# Substitutions in a minibinder against D,D-heptose 1,7-bisphosphate phosphatase

The target is bacterial D,D-heptose 1,7-bisphosphate phosphatase.

Target sequence: MSSRRDRAIFLDRDGVINIDKEYLYKIEDFEFVDGIFDLIKSFQESGYMPIVVTNQSGIARGYYTQEDYMKLSEFMVNEFLKKGIKIEAVYHCPHSPDDDCRCRKPRSGMFSAAKSAFKLDMKNSIMIGDKDSDMLAALRAKVGRRVLFGKDKISKNATEIAESLKEIRPS

Starting binder: MIKISEKEDYLLIEVPIKDVEEIGDLLQKIRKKLGLPALIFVEFDEENGIARIRIYDAEEFRKRLKR

Nothing here is measured in a lab: every structure and outcome is a computer prediction.

## 1. F44E

Phe44, on the binder's third strand, rests against the target's Tyr91, Cys103 and Met110. The F44E variant is predicted to bind far more weakly than the starting design, which remains the current lead. No reliable bound arrangement emerges, so the new contacts are unknown. A charged carboxylate is probably a poor replacement for a ring on this largely nonpolar patch.

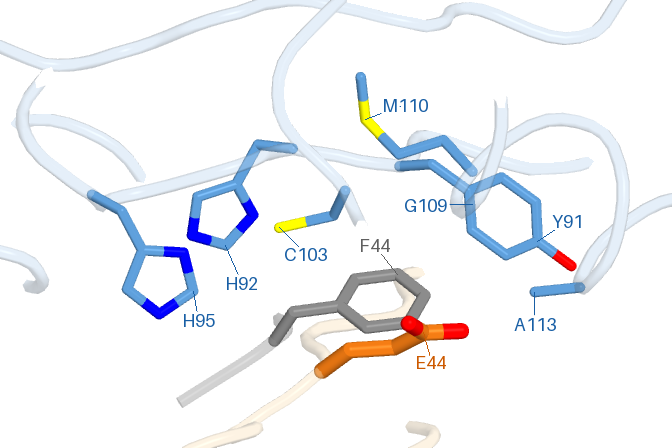
F44E near target Tyr91, Cys103 and Met110, with the old side chain in gray, the new one in orange and target residues in blue. Dashes in these pictures mark polar contacts in a single prediction; the text counts only contacts that most of the models share.

## 2. F44W

The same binder ring, beside target Tyr91, Cys103 and Met110, becomes a larger aromatic. The predicted verdict on F44W is that binding worsens. Tryptophan keeps Cys103 and Met110, reaches Gly109 and Ala113, and hydrogen-bonds through its backbone to His95, but it loses Tyr91. The patch seems to select for shape as well as nonpolar character.

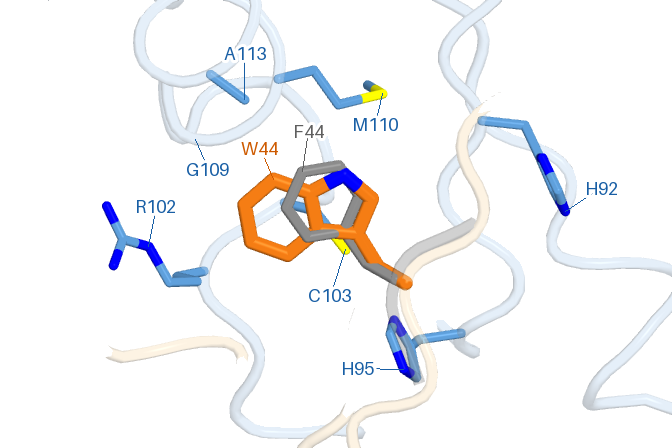
F44W with target His95, Cys103, Gly109, Met110 and Ala113.

## 3. V20N/L39I

Val20, in the binder's first helix, touches target Ala113, while Leu39 on the third strand lies against target Val77 and Lys86. The prediction places V20N/L39I above the current lead, and both substitutions are carried forward.

Asn20 only grazes Ser116, and Ile39 keeps Val77. Elsewhere, binder Glu46 gains contacts with target Arg102 and Cys103, and binder Arg31 is no longer near the like-charged target Lys86, though the first helix gives up some hydrogen bonding. Isoleucine's branched side chain suits strands, which may help, but neither substitution can be credited alone.

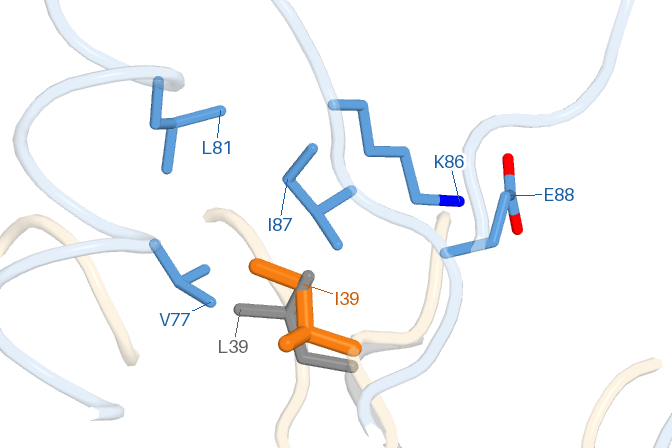
L39I with target Val77, Leu81 and Lys86.

## 4. F44T/Y56R

In the current lead, binder Phe44 contacts target Tyr91, Cys103, Met110 and Ala113. Tyr56, on the binder's fourth strand, hydrogen-bonds to target Glu74. The computed effect of F44T/Y56R on binding is strongly detrimental.

Arg56 forms a salt bridge with Glu74, but Thr44 hardly reaches Tyr91 and Cys103. The binder shifts, losing backbone hydrogen bonds to target Lys86 and Glu88. Removal of the ring is a plausible cause, although the pair's effects cannot be separated.

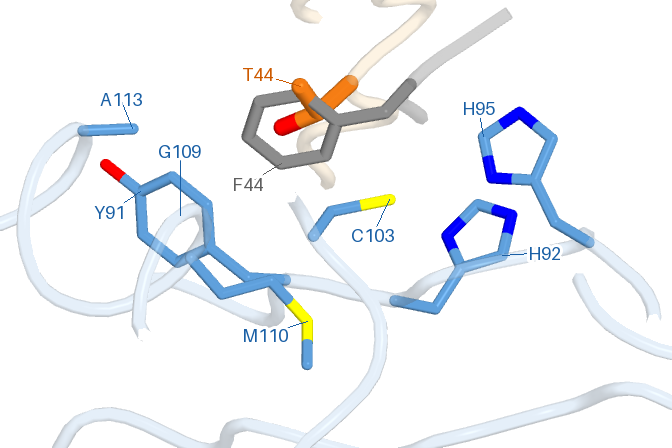
F44T with target Tyr91, Cys103, Met110 and Ala113.

## 5. Q28F

Gln28, in the binder's first helix, leans against target Lys119. Q28F is predicted to leave the binder holding the target more tightly, and it joins the current lead. Phe28 touches both Ala117 and Lys119, and binder Phe44 gains a backbone hydrogen bond with target His92. The ring likely suits alanine's methyl group and the hydrocarbon stretch of lysine better than a polar amide does.

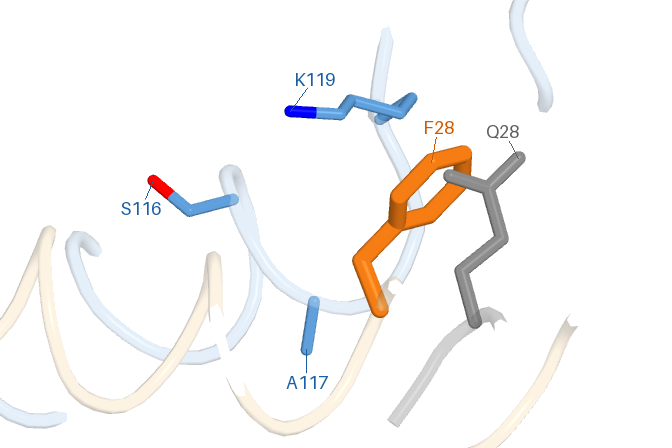
Q28F with target Ser116, Ala117 and Lys119.

## 6. F44E

This substitution returns in the updated binder, where Phe44 touches target Tyr91, Cys103, Met110 and Ala113 and its backbone bonds to His92 and His95. The modelled grip of the F44E variant loosens. Glu44 retains only Cys103, and those backbone bonds disappear. The ring may both cover the patch and hold this end of the strand in place.

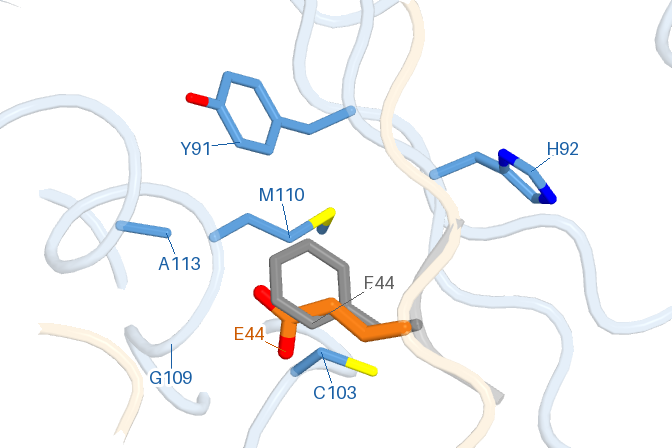
F44E with target Tyr91, His92, Cys103, Met110 and Ala113.

## 7. I40Q

Binder Ile40, on the third strand, touches target Ala89 and pairs its backbone with Glu88 and Val90. The I40Q variant is predicted to bind more weakly than the current lead. Glutamine keeps all of these contacts and adds Phe118, but binder Phe44 loses its backbone bond with target His92. An added contact need not help: a polar amide may be ill-suited to these nonpolar neighbors, and glutamine favors strands less than isoleucine does.

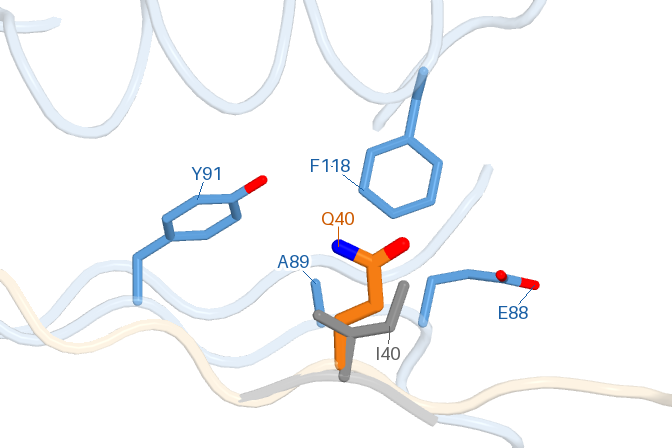
I40Q with target Glu88, Ala89 and Phe118.

## 8. F61Y

Phe61, in the binder's second helix, lies against target Glu74, Val77 and Asn78. For F61Y, the computed verdict is that binding holds about steady, and the current lead keeps Phe61. Tyrosine trades Glu74 for Leu81 and hydrogen-bonds to Asn78. The site appears to accept either ring, with little net benefit from the hydroxyl.

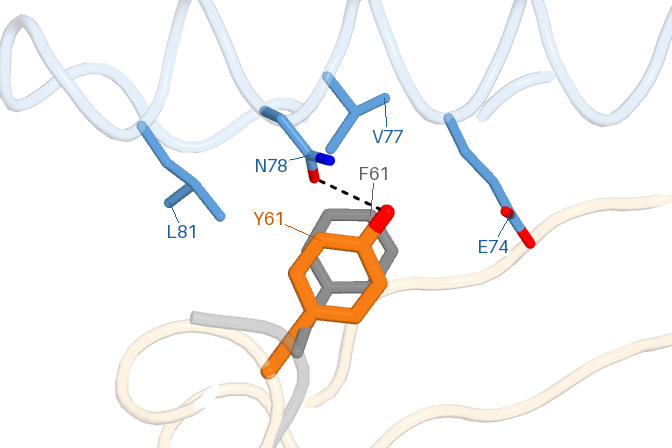
F61Y with target Glu74, Val77, Asn78 and Leu81.

## 9. F41E

Binder Phe41 extends from the third strand to target Met70, Ser73, Glu74, Val77 and Val90. Modelling puts F41E far below the current lead. Glutamate hydrogen-bonds to Tyr69, Ser73 and His92 but loses Glu74 and Val77, and the salt bridge from binder Arg54 to target Glu74 breaks. The new bonds probably cannot repay the cost of placing a negative charge in a largely nonpolar site near Glu74.

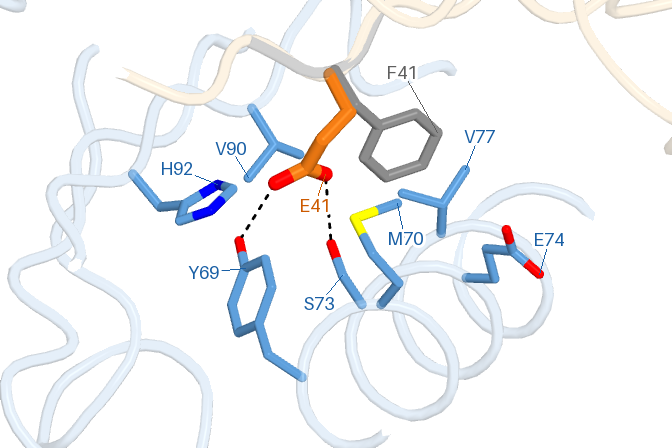
F41E with target Tyr69, Met70, Ser73, Val77, Val90 and His92.

## 10. E47S

Glu47, in a binder loop, only brushes target His95. The predicted effect of E47S is roughly neutral, and it is not adopted. Serine makes similarly marginal contact, suggesting that this side chain contributes little to the interface.

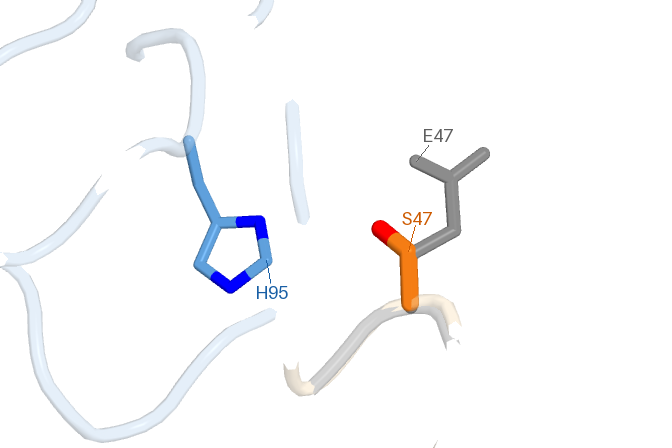
E47S beside target His95.

## 11. F28S/R54M

Binder Phe28 covers target Ala117 and Lys119. Arg54, on the binder's fourth strand, touches target Met70 and forms a salt bridge with Glu74. F28S/R54M is expected to leave the binder holding the target much less tightly.

Ser28 keeps only Ala117, and Met54 only Met70. Backbone bonds from binder Gly24 and Phe44 to the target also vanish. Losing either the ring or the positive charge could be costly, and this variant cannot apportion the blame.

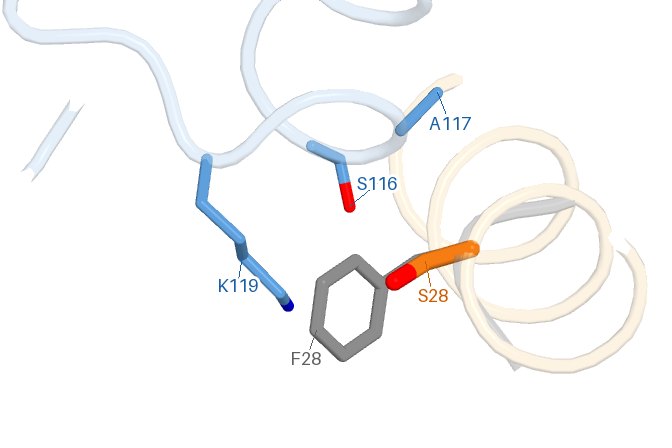
F28S with target Ser116, Ala117 and Lys119.

## 12. G24R

Gly24, in the binder's first helix, makes a backbone hydrogen bond with target Ala117. The G24R variant's predicted grip loosens sharply. Arginine touches Ser116, Ala117 and Lys119, but the backbone bond is gone, and binder Phe28 and Arg31 also lose hold of Ala117. Having no side chain, glycine likely permits a close approach of binder and target helices that arginine obstructs.

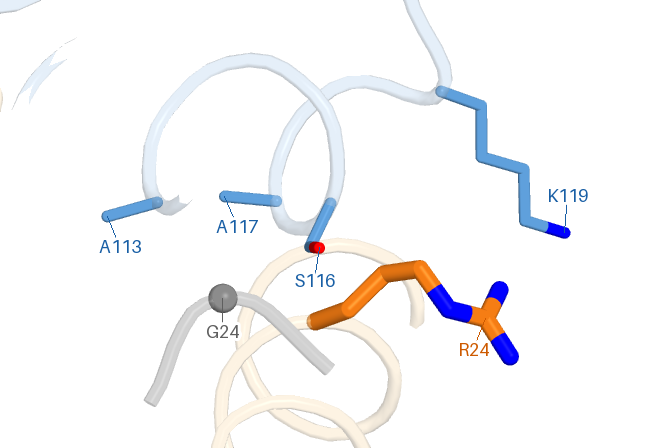
G24R with target Ser116, Ala117 and Lys119.

## 13. I40Q/R64H

Binder Ile40 touches target Ala89 and bonds to the backbone of Glu88 and Val90, while Arg64, in the binder's second helix, forms a salt bridge with target Glu74. The I40Q/R64H variant shows weaker predicted binding than the current lead.

Gln40 again adds Phe118, and His64 replaces the salt bridge with a hydrogen bond. Because I40Q is already unfavorable alone, the result does not establish a cost for R64H.

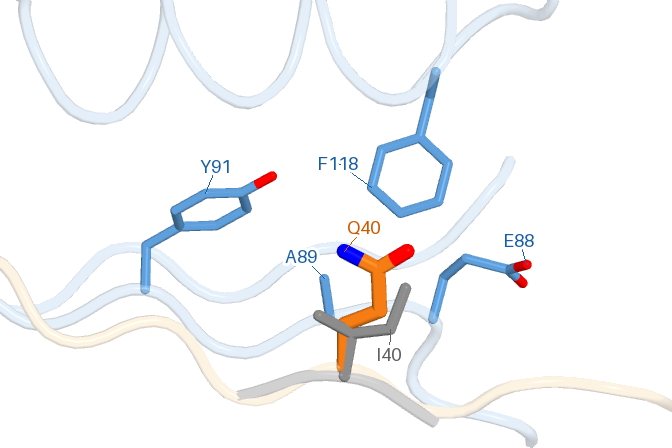
I40Q with target Glu88, Ala89 and Phe118.

## 14. D45E

Asp45, at the end of the binder's third strand, makes only faint contact with target His95. The modelled verdict on D45E is that binding worsens. The longer glutamate is just as peripheral, though neighboring binder Glu46 loses a contact with target Cys103. The contacts offer no clear explanation.

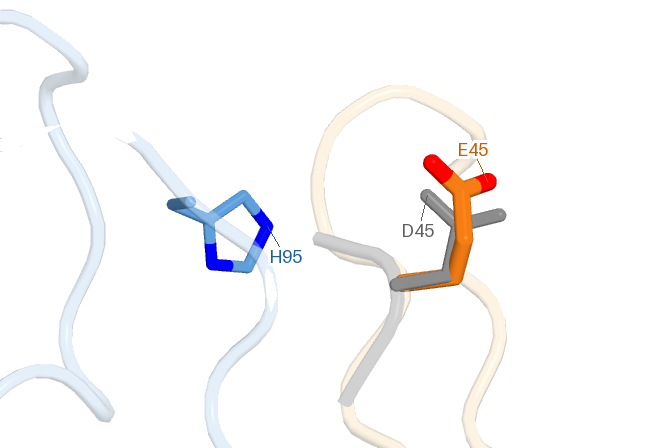
D45E beside target His95.

## 15. F44Y

Binder Phe44, seated against target Tyr91, Cys103, Met110 and Ala113 with backbone bonds to His92 and His95, gains a hydroxyl. F44Y is predicted to fall below the current lead. Tyrosine keeps only Cys103, and binder Glu46 loses some of its hold on target Arg102 and Cys103. Unlike the site around binder position 61, this patch seems unable to accommodate the extra polar group.

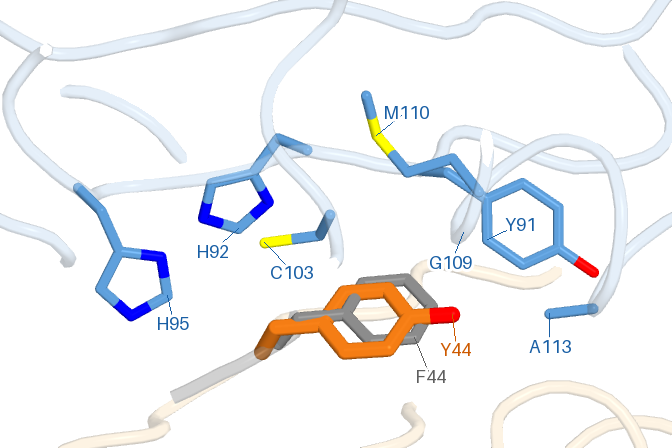
F44Y with target Tyr91, His92, His95, Cys103, Met110 and Ala113.

## 16. L27I

Leu27, in the binder's first helix, rests on target Ala117. The computed effect of L27I is about neutral, so the current lead keeps leucine. Isoleucine preserves the contact, suggesting that either nonpolar shape serves here.

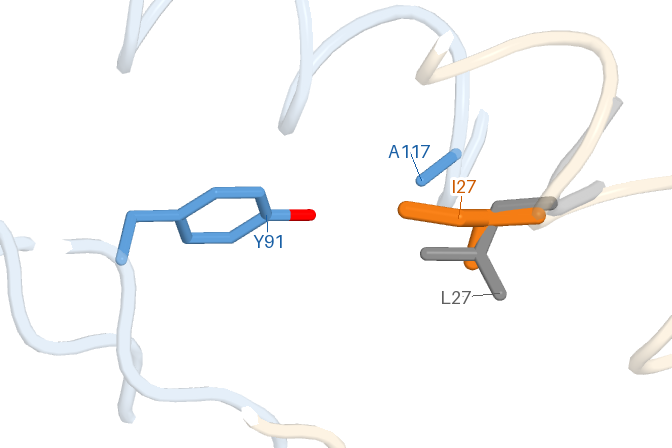
L27I with target Tyr91 and Ala117.

## The resulting design

The best design carries V20N/Q28F/L39I. Its interface is confidently modelled, and its predicted binding is far better than that of the starting design.

Final binder: MIKISEKEDYLLIEVPIKDNEEIGDLLFKIRKKLGLPAIIFVEFDEENGIARIRIYDAEEFRKRLKR

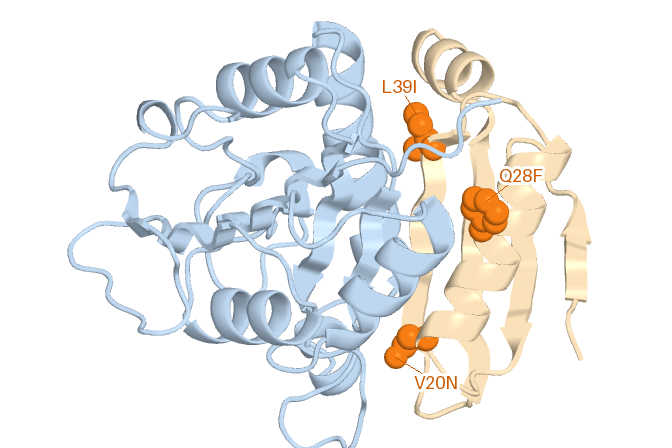
The final complex, with the target in pale blue, the binder in pale orange and the side chains that differ from the start as orange spheres.

## What this target wants from a binder

The predictions favor a binder strand that pairs its backbone with target Glu88, Val90 and His92 and presents nonpolar side chains. Binder Phe41 covers the surface around target Met70, Val77 and Val90, and position 40 prefers isoleucine to glutamine. Phe44 suits the target's Tyr91, Cys103 and Met110 patch better than any replacement tried, including other aromatics.

In the binder's first helix, they favor glycine at 24, phenylalanine at 28 and either leucine or isoleucine at 27, all facing target Ala117. Asn20 and Ile39 are supported only as a pair. Binder Arg54, Tyr56 and Arg64 supply polar partners for target Glu74, though their individual value is untested. Binder position 61 accepts phenylalanine or tyrosine, 47 tolerates serine, and 45 prefers aspartate to glutamate.

The predictions disfavor negative charge at binder positions 41 and 44, bulk at 24, and new side-chain contacts that come at the expense of backbone hydrogen bonds.